Q: The target is a YokE-like PH domain-containing protein from Methanimicrococcus: MEDILIDVRKKLSEKGFIQNDLLTWGMKREASISLNRENVFFGIKDGEFMILPFTDFNTVLYDQVKYYKKGEVEIKFLSFFGTFKITFKNGSKKKSTKYGLLAGREDIKEIILVFYD

The starting binder is a nanobody, numbered sequentially along its chain: DVQLVESGGGLVNPGGSLRLSCAASGRSIRTNEVGWFRQAPGKEREFVVAIFVGVVTEDAVSLEGRFTISRDNAKNTVYLQINSLRPEDTAVYYCASRTWRSSSYYFGVGAVDYWGQGTLVTVSS

This is the structural model for those sequences.
Amino acid sequence: MEDILIDVRKKLSEKGFIQNDLLTWGMKREASISLNRENVFFGIKDGEFMILPFTDFNTVLYDQVKYYKKGEVEIKFLSFFGTFKITFKNGSKKKSTKYGLLAGREDIKEIILVFYD
Amino acid sequence: DVQLVESGGGLVNPGGSLRLSCAASGRSIRTNEVGWFRQAPGKEREFVVAIFVGVVTEDAVSLEGRFTISRDNAKNTVYLQINSLRPEDTAVYYCASRTWRSSSYYFGVGAVDYWGQGTLVTVSS
Repeated sequence: MEDILIDVRKKLSEKGFIQNDLLTWGMKREASISLNRENVFFGIKDGEFMILPFTDFNTVLYDQVKYYKKGEVEIKFLSFFGTFKITFKNGSKKKSTKYGLLAGREDIKEIILVFYD
Repeated sequence: DVQLVESGGGLVNPGGSLRLSCAASGRSIRTNEVGWFRQAPGKEREFVVAIFVGVVTEDAVSLEGRFTISRDNAKNTVYLQINSLRPEDTAVYYCASRTWRSSSYYFGVGAVDYWGQGTLVTVSS
């Protein structure tokens, strides 16, 4: 797991999707029983928070990458569950998505530090 | 080292509001995880809410929407706004901080690097 993430991090850095080699990933939490889980990478570039969907580590959906400025997203942790909640703001509309973080490193905290600093 | 001083506690009526302050000195707490714990008489100290830079950490107590954390980096201060106060909110409220590089995901009592001395909130019954 960590070895393949190292390769993905290098590739994404070389392609210019992330800076500082900061990358982690999460699994979108579904309300349904569906087996089609949505995976995303989290990273940072030019002070913007990156979300990049993938289906497996060899199938990255580069054309669906999104970058968010401060004000465009609100990020929260839910204690005791390793759950990372992102609320996306579009004017007065809000949509929230929860992700389970499986990585043992605290890469998400470093990404957050860079994003809000 | 960091020193934390809470203020803003007092006696209030049910349904009232209070704003607690946690003023930090010694060093900036801008990149620390800073939070609020409370300890009711005869009970264990419990986590209420925390903030790391611009990211809030909530649990069941803070999810009721009555507790709002905020920060003012220029004043090196963190606030806790408590609304719709209930007698069950009677407790000593403690400010706590820790380094963001802590290996513990959970911000529990054992993960705290610095404690304030606490401020008493009493909600009349």

Where do they meet?

A: On a target strand and loop (I75 to F84) and a helix (R105 to Y116). The binder's CDR2 pairs backbones with the strand and packs against the helix, while CDR1 and CDR3 add packing and salt bridges. All structures and binding outcomes here are computed, not measured.

Q: Does the T31I+F52Q mutant lose predicted affinity?

A: Yes, a great deal, and it has no reliable pose. Binder T31 originally rests on target L113, and F52 on K109, I112 and L113. Polar glutamine probably covers that greasy patch poorly, though T31I may share the blame.

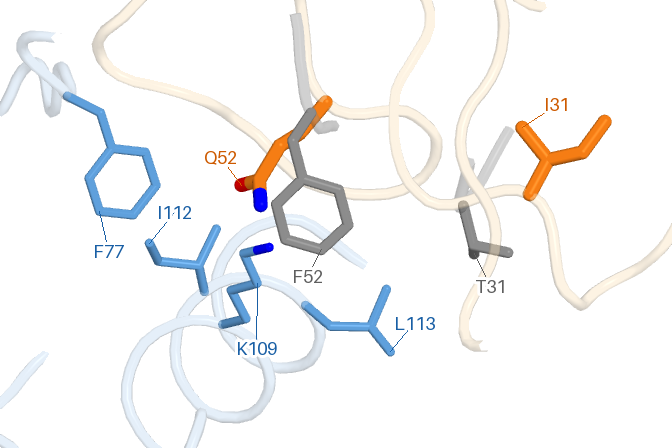
F52Q and T31I on the earlier pose near target K109, I112 and L113, with old side chains gray, new ones orange and target residues blue. Only one of the repeated predictions is pictured each time, with dashes for its possible hydrogen bonds; a bond that most other predictions lack is treated as absent in the text.

Q: After G54Q+S102K, is modelled binding more or less avid?

A: Apparently neither, so the start remains the incumbent. Binder Q54 packs on target Y116, which glycine only grazes, and S103 picks up target E106. K102, like the serine, hardly reaches target K109. These additions seem peripheral.

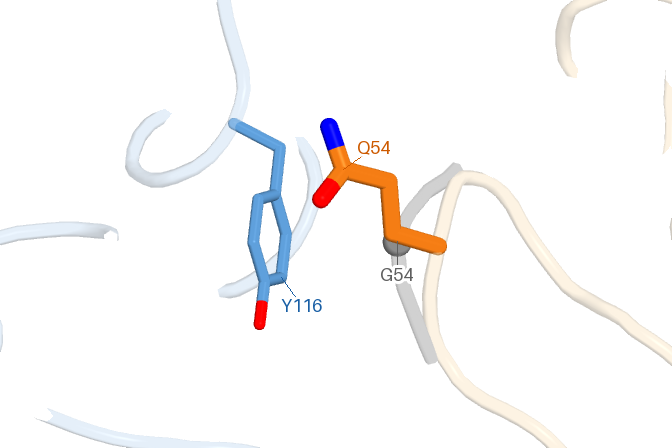
G54Q beside target Y116.

Q: Does predicted binding survive V53A+D59S+Y105W intact?

A: Yes, and it improves, making this the incumbent. Binder W105 keeps tyrosine's contacts with target F77 and G82 and adds L101, R105 and I108. A53 keeps target Y116 but gives up L113, while S59 stays marginal. The broader ring plausibly helps, but no mutation is isolated.

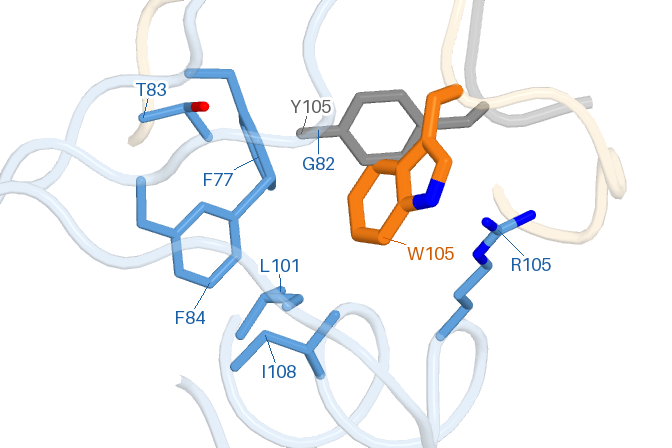
Y105W among target F77, G82, L101, R105 and I108.

Q: Would F52E+G54L+W100R disrupt binding in the model?

A: Yes, severely, leaving no dependable pose. The incumbent's F52 and W100 both cover target K109 and L113. Charged replacements probably cannot supply that nonpolar surface, even with opposite charges nearby. Leucine also adds bulk at binder position 54.

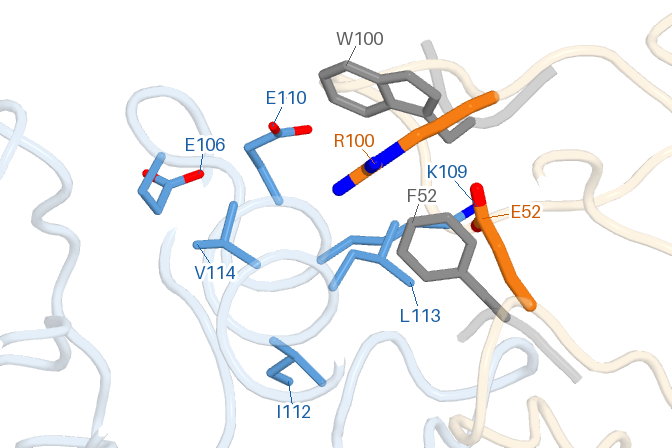
F52E and W100R near target K109, E110, I112 and L113.

Q: Is the computed effect of G54M+S59H+W100L enhancing, neutral or detrimental?

A: Strongly detrimental. Binder W100 packs on target K109, E110 and L113 and makes a backbone hydrogen bond to K109, whereas leucine keeps only the K109 packing. M54 reaches target Y116 and H59 remains marginal. Hydrophobicity without tryptophan's breadth may be insufficient.

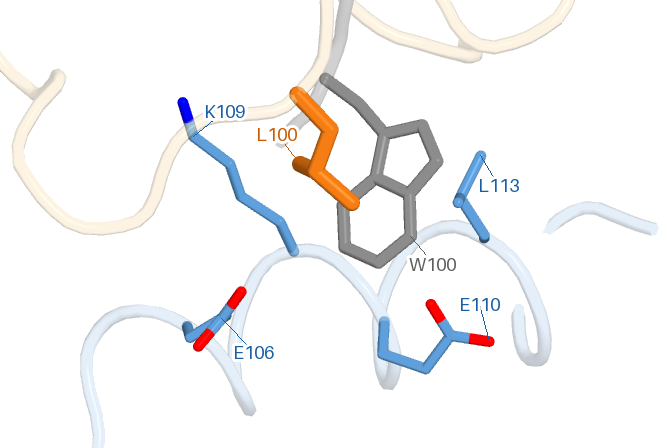
W100L beside target K109, E110 and L113.

Q: Is T57G+W100Y+S102T predicted to bind worse?

A: Yes, far worse, with no trustworthy pose. Glycine removes the binder side chain lying on target F77 and S79, tyrosine shrinks the ring at 100, and threonine branches a residue whose backbone bonds to target K109. Any could contribute.

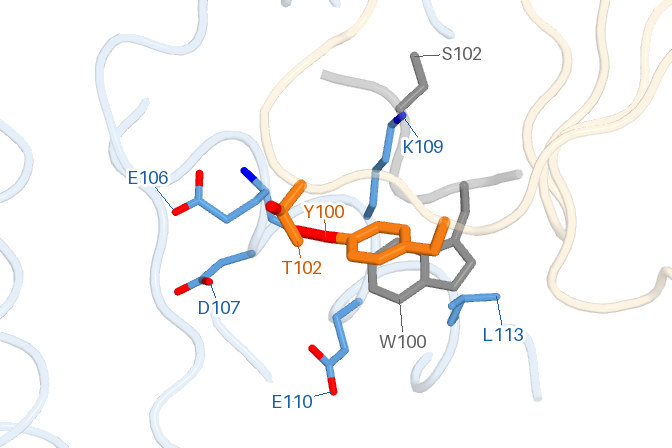
W100Y and S102T near target E106, K109, E110 and L113.

Q: Does T31L+V55W+W105D lose modelled affinity?

A: Yes, heavily, and its placement is uncertain. Binder V55 nestles among target I75, K76, F77, I112 and Y116, probably too tightly for tryptophan. Aspartate swaps the broad ring at binder 105 for a charge, and L31 alters a contact with target L113.

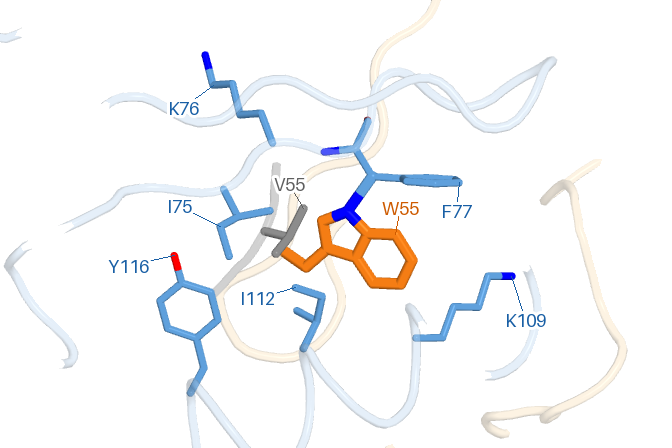
V55W among target I75, K76, F77, I112 and Y116.

Q: After A53G+S103Y, is predicted binding more or less avid?

A: Much less, it seems, with no settled pose. Glycine removes the binder methyl group touching target Y116 and may loosen CDR2. Tyrosine might crowd a spot where serine just brushes target R105.

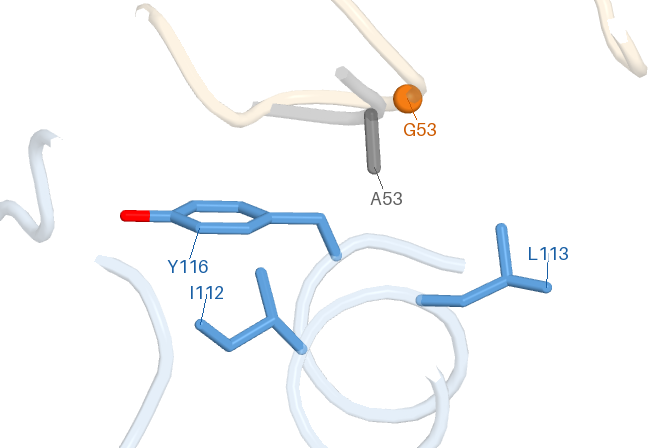
A53G near target I112, L113 and Y116.

Q: Does computed binding survive V55I+V56I intact?

A: No, it weakens sharply, and no clear pose emerges. Each mutation adds just one carbon, but binder V55 is closely surrounded and V56 pairs backbones with target F77. Crowding may upset that pairing.

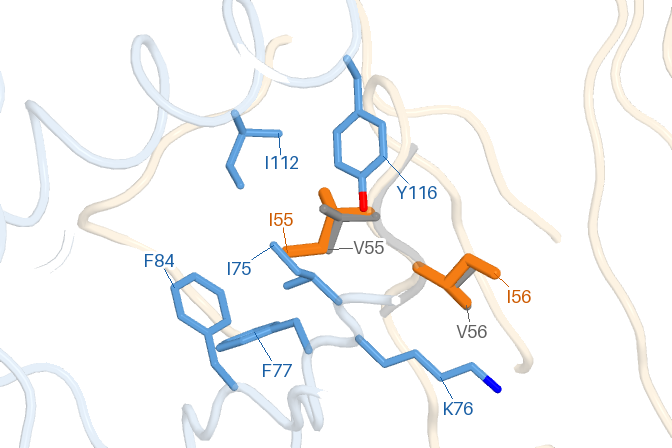
V55I and V56I near target I75, F77, I112 and Y116.

Q: Would S59E+S102G disrupt predicted binding?

A: Yes, badly, and the pose becomes unreliable. Binder S59 only skims target S79, and S102 bonds to target K109 through its backbone. Added charge or flexibility could matter, but the contacts don't explain so large a loss.

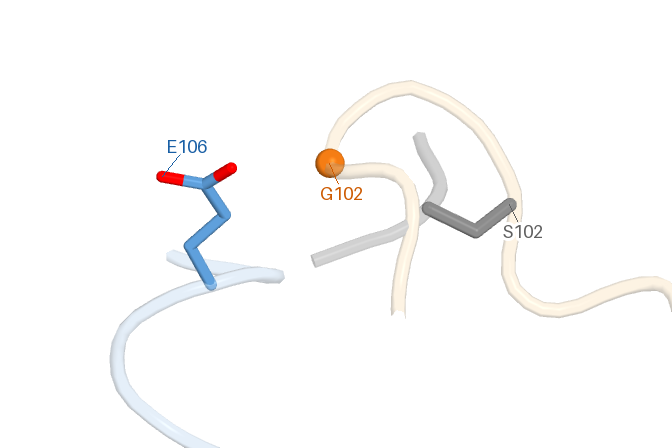
S102G on the earlier pose, near target E106.

Q: How does the model class S102G+W105F: enhancing, neutral or detrimental?

A: Enhancing, and it becomes the incumbent. Binder F105 keeps target F77, L101, R105 and I108 and trades G82 for F84, perhaps a better aromatic fit. Binder S103 gains target R105, although G102 loses the K109 bond and W100 loses L113. Glycine is evidently tolerable here, casting suspicion on S59E in the previous mutant.

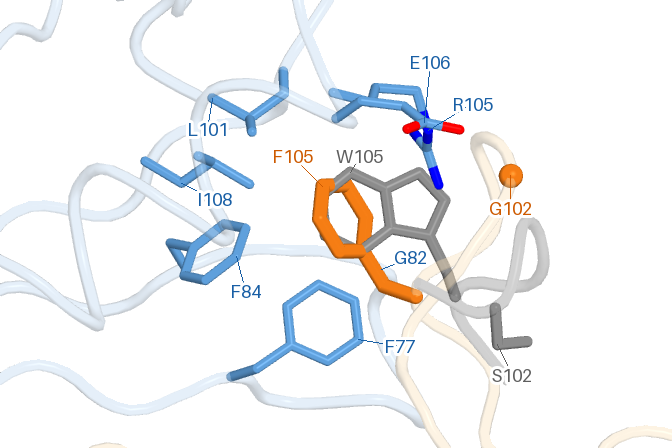
W105F and S102G near target F77, F84, R105, E106 and I108.

Q: Is G54N+V56E+T57S expected to bind worse?

A: Yes, much worse, without a credible pose. Binder V56 and T57 lie along target F77, and their branched side chains favor a strand shape. Replacing both may weaken the pairing, while N54 could strain the preceding turn.

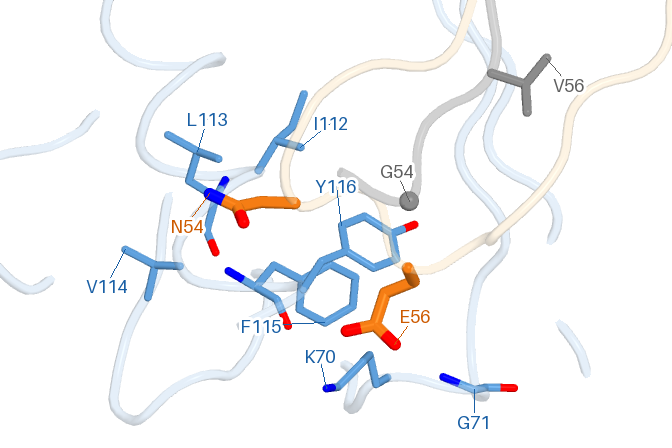
V56E and G54N on the earlier pose, with target K70, G71 and I112 to Y116.

Q: Does V56T+T57S+F105Y lose predicted affinity?

A: Yes, a lot, and it cannot be placed with confidence. All three binder positions contact target F77. Threonine makes 56 more polar, serine removes a methyl at 57, and tyrosine brings a hydroxyl toward largely nonpolar surroundings, so the cost may be shared.

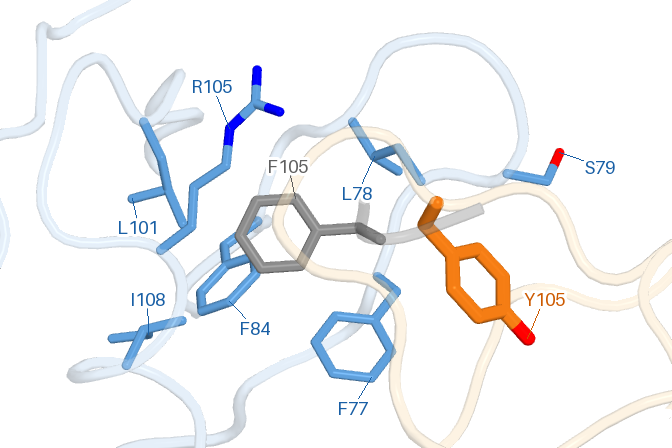
F105Y among target F77, F84, L101, R105 and I108.

Q: After T57D+S59N+S103H, is computed binding more or less avid?

A: Less avid, it seems. Binder D57 keeps target F77 and adds a hydrogen bond to S79, N59 stays marginal, and H103 keeps target R105. Binder V55 and W100 gain F77, but E58 loses its backbone pairing with S79, and F105 loses F77 and F84. Those losses probably outweigh the gains.

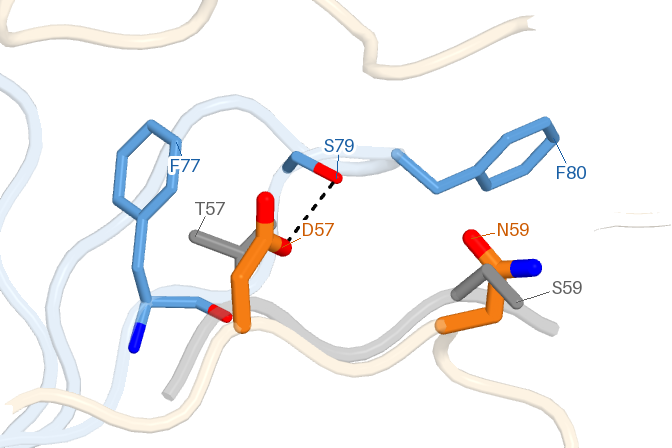
T57D and S59N near target F77, S79 and F80.

Q: Does modelled binding survive G102K+F105Y intact?

A: No, it weakens greatly. Binder K102 packs on target E106, and Y105 hydrogen-bonds to the backbone of target G82. However, the ring leaves target F77, F84, L101 and I108, lying instead on G82, R105 and K109. The new bond seems poor compensation for that hydrophobic packing.

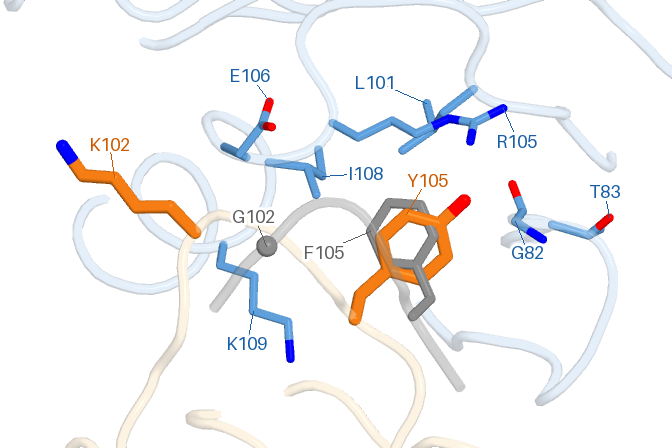
F105Y and G102K near target G82, R105, E106 and K109.

Q: Would T57I+S103G disrupt predicted binding?

A: No, it enhances binding and becomes the incumbent. Binder I57 stays on target F77, now with a wholly nonpolar side chain. G103 all but releases target R105, perhaps letting CDR3 resettle: binder W100 gains target E110 and L113, and E33 regains a salt bridge with K109, though F105 loses L101 and I108. Either mutation could be responsible.

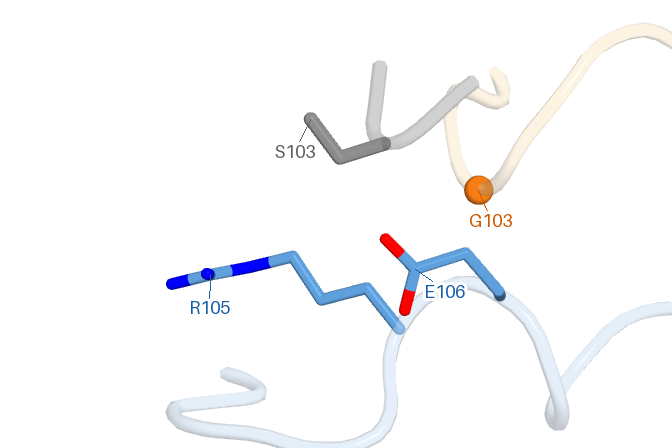
S103G near target R105 and E106.

Q: Is V56I+I57T+T99S predicted to be enhancing, neutral or detrimental?

A: Detrimental. Binder I56 keeps the backbone bond to target F77, T57 still packs there, and position 99 has no lasting contact before or after. Binder F105 trades target I112 for G82. Poorer hydrophobic packing is plausible, but these small shifts don't settle it.

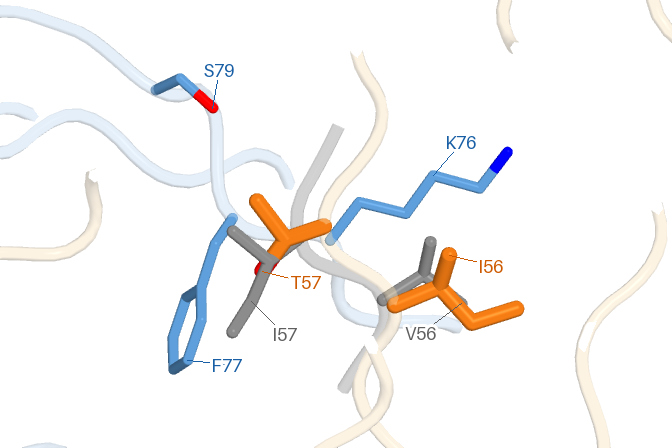
V56I and I57T beside target K76, F77 and S79.

Q: Which design is best overall?

A: The one carrying V53A+T57I+D59S+S102G+S103G+Y105F, predicted to bind far better than the start, with a confidently modelled interface: DVQLVESGGGLVNPGGSLRLSCAASGRSIRTNEVGWFRQAPGKEREFVVAIFAGVVIESAVSLEGRFTISRDNAKNTVYLQINSLRPEDTAVYYCASRTWRGGSFYFGVGAVDYWGQGTLVTVSS

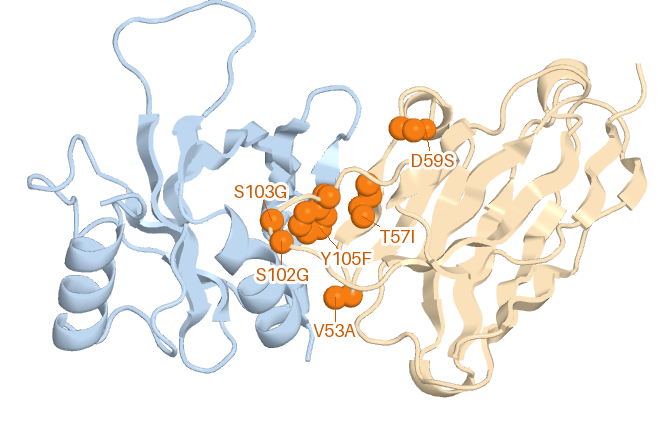
The final complex, with the target pale blue, the binder pale orange and side chains changed from the start as orange spheres.

Q: What does this target want from a binder?

A: The predictions favor strand pairing flanked by hydrophobic packing. Binder V56 and E58 pair backbones with target F77 and S79, with compact V55 against I75 and I112 and nonpolar I57 on F77. Aromatics carry much of the rest: binder F52 and W100 cover the helix around target K109 and L113, and F105 meets target F77, F84 and I112. Salt bridges join binder R30, E33 and E58 to target D117, K109 and K76, respectively. Small residues suit binder positions 53, 59, 102 and 103.

The predictions disfavor replacing binder F52 or W100, enlarging V55, adding polarity at 56 or 57, and trading F105's packing for a hydrogen bond. Because every mutant combines mutations, these position-by-position preferences remain inferences.